# Nanobody mutants against a bacterial MAPEG family protein

The target was a MAPEG family protein from bacteria: MSNTAIALLGFTSWTLLLASTIAMMRGFLSMKGDHALNSYSPDGADVSAFSNRLCRAHANCLENLPLFAVIGLYALITQQTSALDSLALVLLAARIGQSTIHLISTSVVAVMLRASFFSVQLGLMAWFIFNLI

The starting nanobody, numbered sequentially along its chain, was: QVQLVESGGGLVQPGGSLRLSCAASGSSISAYTMGWYRQAPGEQRESVASMYTDGDTYYADSVKGRFTISRDNAKNTVALQMNSLKPEDTAVYYCHAISDYGPFDDSYWGQGTQVTVSS

Predicted complex (target, then binder):
């Protein structure tokens, strides 16, 4: 299994993990009677700061998953994974790093670190596209 | 452990104002997301307003522009200023505290204070 395929499944699994955590947290709060099941804000702002960070981190993964998924799947279908394989796992690591920092803090330093991780991902995706054209 | 005690509820005419207050003891509120929930008869508890540890706020759509949450860390209190009250705002209002560290943090509740807006 190529590093491109591992990175694709890894990015998807990470996004799924964040979504699952949101669902379990909301289920926990509703089972305790702390919050109506049908009234959760999509951004999680109505629960806590952690809930807001978790929902925003998930949304950012979801917004970027299609970009990487198209690039990676195109490379897999056209048998061009060699153009991505050396750096695909770096992209995945940067995504996980960005999301992890987002979960921990919203400080100025945390925002700057997230922006750095995100810039690596954008640069890699542009590079991958360039190599596939 | 945080203990929360609400005050300031009562009967008010539509268009009127009330200020709810929540006094906290046992721990500093500076470490918690503080919020107000309400529960009308026969309904589930709903979030009304929250203030995060960094001072950012959340308001339910039904109260935006009418309700204002504030905190005073020195007095260890949180308040809800409720203006332009409507009969739909009639409920028991609860003060709430939750840690900001994980997905399964414990929450703490006050006893509730009744707000009645009679037409």
């Amino acid at each position: 299994m190529s590093n491109t395929a591992i990175a694709l499944l890894g990015f998807t699994s990470w996004t799924l993990l964040l979504a699952s955590t949101i669902a379990m947290m909301r289920g926990f709060l509703s089972m305790k009677g702390d919050h109506a099941l049908n009234s959760y804000s999509p951004d999680g702002a109505d629960v806590s700061a952690f809930s807001n960070r978790l929902c925003r981190a998930h949304a950012n993964c979801l917004e970027n998953l299609p970009l990487f998924a198209v690039i990676g799947l195109y490379a897999l279908i056209t048998q061009q994974t060699s153009a991505l394989d050396s750096l695909a796992l770096v992209l995945l690591a940067a995504r996980i790093g960005q999301s992890t920092i987002h979960l921990i803090s919203t400080s100025v330093v945390a925002v700057m670190l997230r922006a750095s991780f995100f810039s690596v991902q954008l640069g890699l995706m542009a590079w991958f596209i360039f190599n596939l054209i | 452990q945080v203990q929360l005690v609400e005050s300031g509820g009562g009967l008010v005419q539509p268009g009127g104002s009330l200020r709810l207050s929540c006094a906290a003891s046992g721990s500093s509120i500076s470490a918690y997301t503080m919020g107000w929930y309400r529960q009308a008869p026969g309904e589930q508890r709903e979030s009304v307003a929250s203030m995060y540890t960094d001072g950012d706020t959340y308001y339910a759509d039904s109260v935006k522009g009418r309700f204002t949450i504030s905190r005073d860390n020195a007095k260890n209190t949180v308040a809800l200023q409720m203006n332009s009250l409507k009969p739909e705002d009639t409920a028991v209002y609860y003060c709430h505290a939750i840690s900001d560290y994980g997905p399964f943090d414990d929450s703490y509740w006050g006893q509730g204070t009744q707000v009645t807006v009679s037409s």

All structures and changes in binding described here were predicted by computation, and none was measured.

## The three CDR loops

The first mutant, T33I+G102D, ranked lower than the starting nanobody, which served as the baseline. It replaced a CDR1 hydroxyl with a hydrophobic branch and added an acid to CDR3. Neither design could be placed reliably on the target, so no contact explained the difference.

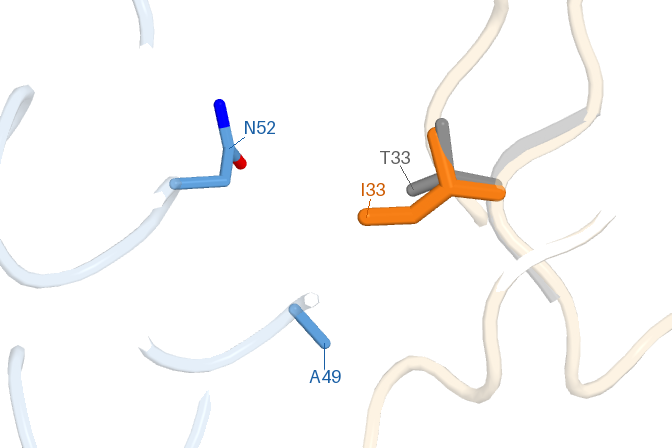
T33I near target Ala49 and Asn52, with the old binder laid onto the new pose, the old side chain gray, the new one orange and target residues blue. These views use one predicted model apiece and draw its polar contacts as dashes; only those that persist from model to model count as bonds in the text.

Y52K+Y58R+G102D was also expected to be a weaker binder. Two CDR2 aromatic rings became flexible, positively charged chains, alongside the same CDR3 acid. The binding mode remained uncertain, and the baseline was kept.

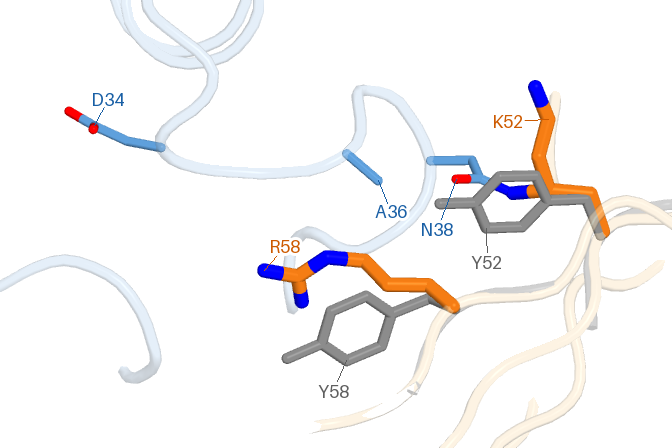
Y52K+Y58R near target Asp34, Ala36 and Asn38, with the old binder laid onto the new pose.

Predicted affinity fell with Y52N+P103R+D105S. This mutant put a small amide in place of the CDR2 ring at 52 and made CDR3 more positive. It too lacked a dependable pose from which to read a cause.

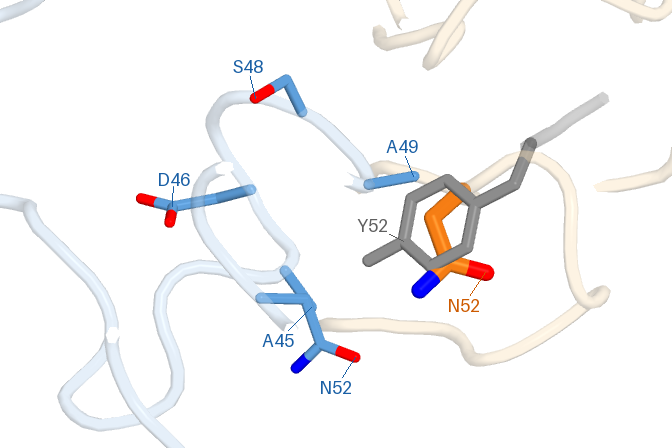
Y52N beside target Ala45, Asp46, Ser48, Ala49 and Asn52.

S50Q+Y52F ranked far higher and became the baseline. A well-defined complex appeared, in which the binder's Gln50 lay against target Asp46 and its Phe52 covered target Ala45, Ser48, Ala49 and Asn52, where a loop runs into a helix. Glutamine reaches farther than serine, and a ring without a hydroxyl plausibly suited the small alanine side chains. The two CDR2 swaps arrived together, so neither could be credited alone.

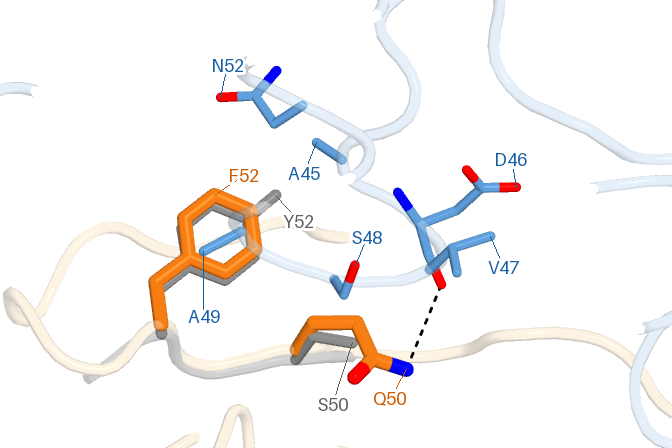
S50Q+Y52F with target Ala45 through Ala49 and Asn52.

## CDR2 and the tip of CDR3

With D56R+F104L+D105F, predicted affinity was essentially unchanged, and the baseline stayed. In CDR2, Arg56 formed a hydrogen bond to target Asn52, whereas the aspartate had had no lasting partner. In CDR3, Phe105 gained contact with target Met25, but Leu104 gave up the hold that phenylalanine had on target Met24 and Phe28, and Pro103 left target Thr21. Gains and losses may have cancelled.

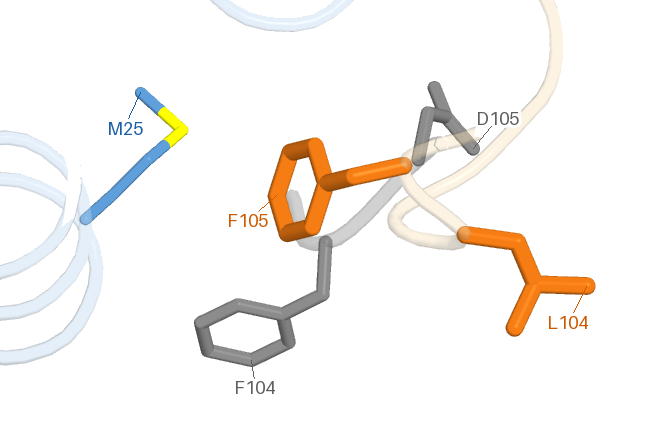
F104L+D105F near target Met25, with the old binder laid onto the new pose.

T53S+D56R+F104L was expected to be a stronger binder, and all three swaps were carried forward. Arg56 again bonded to target Asn52, and Pro103 again left target Thr21. This time Leu104 found hydrophobic partners in target Met25 and Leu29, replacing Met24 and Phe28. CDR2 position 53 made no persistent contact as either threonine or serine. The advantage over the preceding mutant could have come from Ser53, from keeping Asp105, or from both.

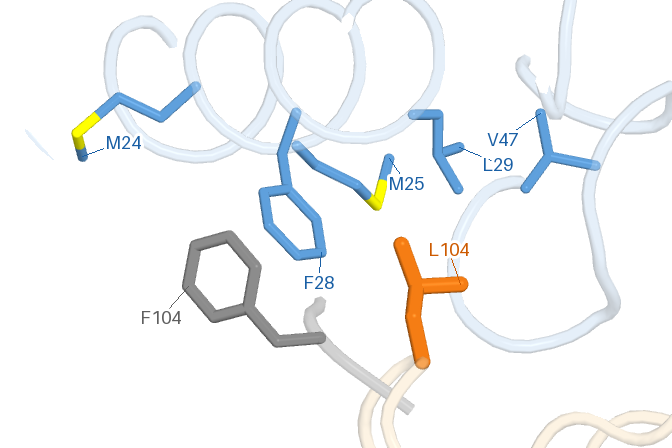
F104L among target Met24, Met25, Phe28, Leu29 and Val47.

Predicted affinity rose again with S99P+G102F, which became the new baseline. The contacts did not account for this: neither new CDR3 residue consistently met the target, and the old Gly102 had only grazed target Phe50. Adding a proline and removing a glycine both restrict a backbone, so the loop may have been held closer to its bound shape.

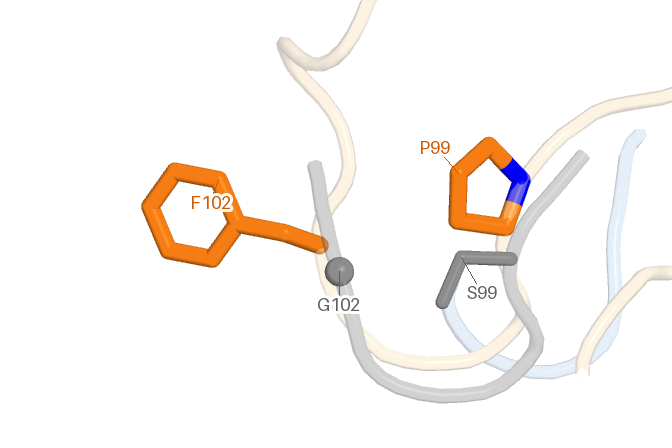
S99P+G102F, with no target residue close enough to be drawn.

F52M+F102Y ranked lower and was not kept. The binder's Met52 still met target Ala45, Ala49 and Asn52 but no longer Ser48, which the binder's Ile98 now touched. In CDR3, Tyr102 merely brushed target Phe50. A flexible methionine may have covered the patch less well than a flat ring, although the added hydroxyl at 102 could also have contributed.

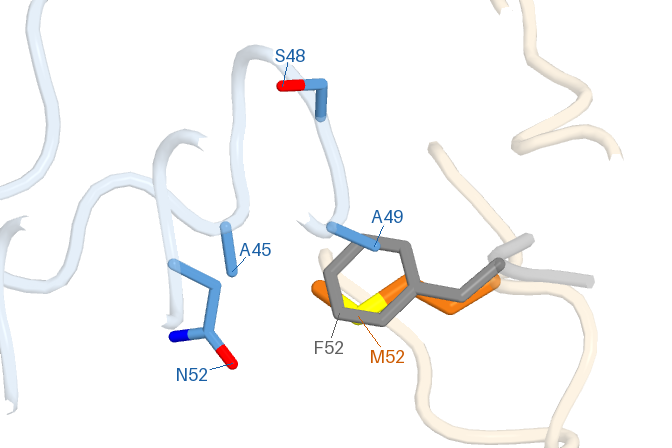
F52M against target Ala45, Ser48, Ala49 and Asn52.

## CDR3 around position 100

Predicted affinity fell sharply with R56T+D100P+Y101G, and the complex was no longer well defined. In the baseline, the binder's Asp100 rested on target Ala49 and used its backbone to hydrogen-bond with the backbone of target Phe50 and with target Arg53. Proline lacks an amide hydrogen and constrains the chain, so it may have disrupted this arrangement. The mutant also removed Arg56, with its bond to target Asn52, and Tyr101, which lightly touched target Arg53.

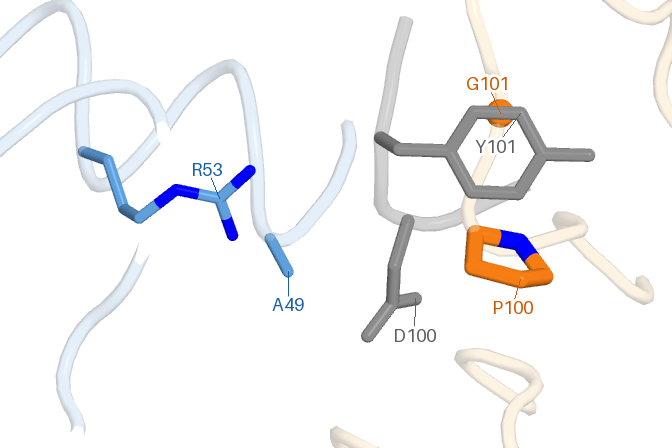
D100P+Y101G near target Ala49 and Arg53.

D100T+S107D was likewise expected to be a much weaker binder and had no reliable pose. Threonine retains the backbone amide, so having that group at 100 was not sufficient in this mutant. Aspartate may have supported the local loop shape or complemented the positive charge of target Arg53. Ser107 had only skimmed target Lys32, but an effect of the new acid there could not be excluded.

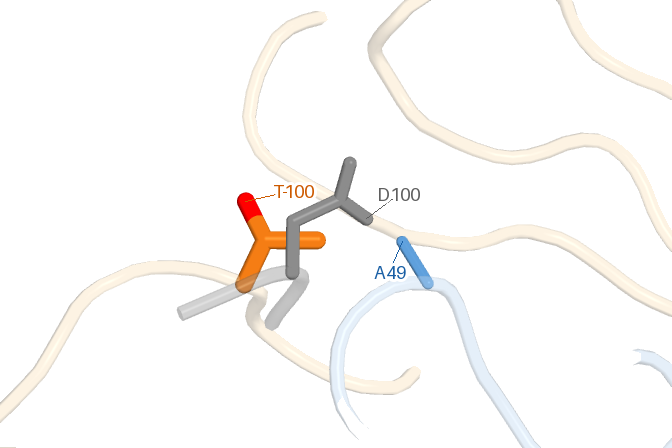
D100T near target Ala49, with the mutant laid onto the earlier design's pose.

R56H+D100M+P103L ranked far below the baseline, again without a settled placement. It replaced the arginine that bonded to target Asn52, the aspartate at the start of the target helix, and the proline that by now lay against target Phe50. Three chemically different replacements for Asp100 had thus accompanied a loss of the pose. This suggested a need for aspartate, although each came with other swaps.

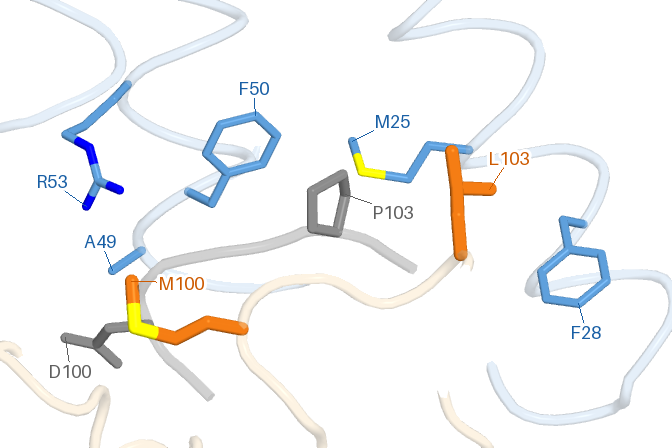
D100M+P103L near target Met25, Phe28, Ala49, Phe50 and Arg53.

## Contacts along the target's loop and helix

Y58R+Y101I+P103F brought a large fall in predicted affinity, and the nanobody shifted on the target. In CDR2, Tyr58 had spanned target Ala45 and Asp46, whereas Arg58 touched only Asp46, with no salt bridge despite their opposite charges. In CDR3, Phe103 lost the proline's contact with target Phe50, and Ile101 met that ring instead of brushing Arg53.

The binder's Phe52 gained target Asp46 and Val47, and its Asp54 gained Ala49. However, its Thr33 lost target Ser48 and Ala49, and its framework Gln44 lost contact with Ala36. The new contacts apparently did not make up for the old ones.

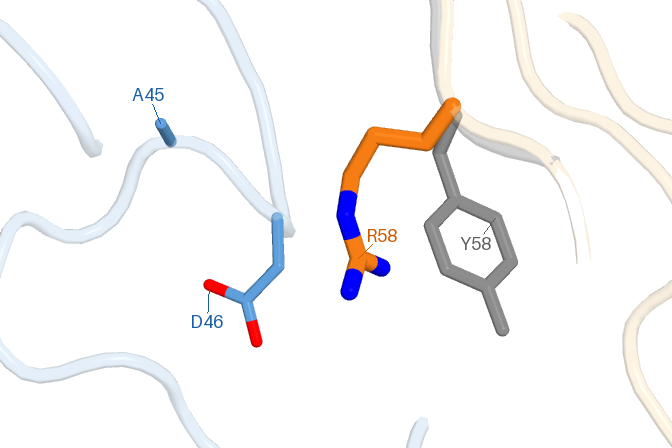
Y58R beside target Ala45 and Asp46, with the old binder laid onto the new pose.

T33N+Y101E also ranked far lower. In CDR1, Asn33 stayed against target Ser48 but lacked the hydrogen bond that threonine made to the backbone of target Ala49. In CDR3, Glu101 grazed target Phe50 rather than Arg53, and Phe102 settled against Phe50. Asp100 gained a salt bridge to target Arg53 while losing its backbone bond to that residue. The two lost hydrogen bonds may have mattered more than the added charge pair.

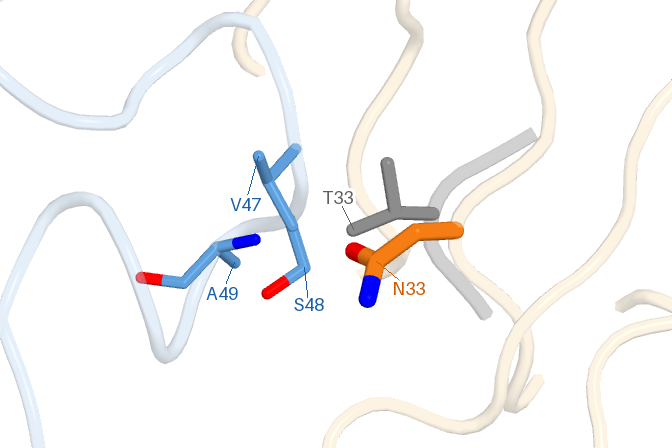
T33N beside target Val47, Ser48 and Ala49.

Q50S+F52Y, which restored two starting CDR2 residues, was expected to bind far more weakly. The binder's short Ser50 scarcely reached target Asp46. Its Tyr52 kept Ser48, Ala49 and Asn52 on the target, but met Ala45 through a hydrogen bond to the backbone in place of close packing. That bond may not have repaid the cost of drawing a hydroxyl out of water. The reversal confirmed the pair's predicted value without separating its members.

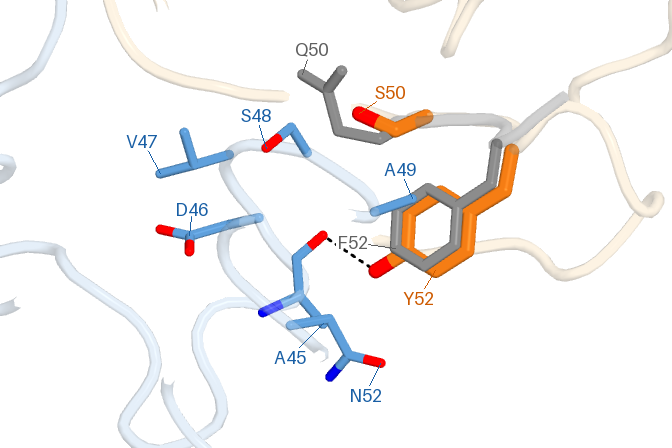
Q50S+F52Y with target Ala45 through Ala49 and Asn52.

Predicted affinity dropped steeply with F52W+R56A. The binder's Trp52 touched the same target residues as phenylalanine, and its framework Tyr37 gained target His35, but Ala56 could not hydrogen-bond to target Asn52. The missing bond, a poorer fit of the larger ring, or both could have been responsible.

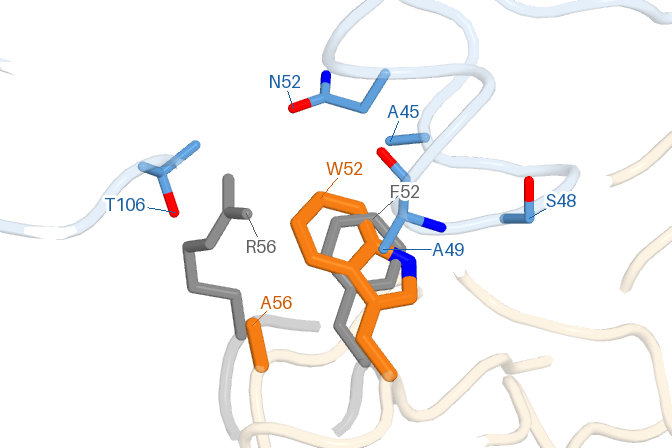
F52W+R56A near target Ala45, Ser48, Ala49, Asn52 and Thr106.

## The assembled interface

The best design carried S50Q+Y52F+T53S+D56R+S99P+G102F+F104L. It ranked far higher than the starting nanobody and had a confidently modelled interface.

Its sequence was: QVQLVESGGGLVQPGGSLRLSCAASGSSISAYTMGWYRQAPGEQRESVAQMFSDGRTYYADSVKGRFTISRDNAKNTVALQMNSLKPEDTAVYYCHAIPDYFPLDDSYWGQGTQVTVSS

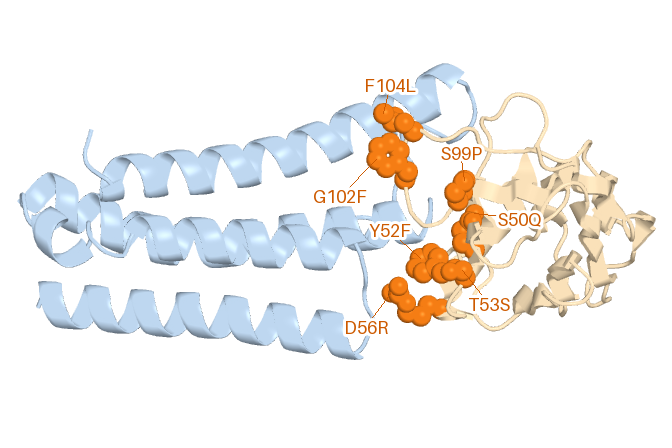
The whole final complex, with the target pale blue, the binder pale orange and side chains that differ from the start shown as orange spheres.

The predictions favored a binder that covered the target's loop-to-helix stretch from Ala45 to Arg53. In CDR2, this meant a plain aromatic ring, Phe52, over the alanine-rich patch, with Gln50 reaching target Asp46, Tyr58 spanning target Ala45 and Asp46, and a long hydrogen-bond donor, Arg56, meeting target Asn52. In CDR1, the small hydroxyl-bearing Thr33 bonded to the backbone of target Ala49. In CDR3, the preferred residues were Asp100, with its backbone bonds to target Phe50 and Arg53, and a compact Pro103 against Phe50. Pro99 and Phe102 appeared to help indirectly.

The framework also contributed, through residues that were never varied. The binder's Gln44 and Arg45 bonded to the target backbone at Leu37 and Ala36, respectively, while its Ser47 engaged target Asp46 and its Trp109 lay against target Asp34.

The predictions disfavored mutants that replaced Asp100, Thr33 or Pro103, shortened Gln50 or Arg56, put arginine at 58, or made position 52 more polar, flexible or bulky. Because every mutant combined swaps, these preferences were inferred for individual positions. A new salt bridge or extra hydrophobic contact did not raise predicted affinity when established backbone hydrogen bonds were lost along with it.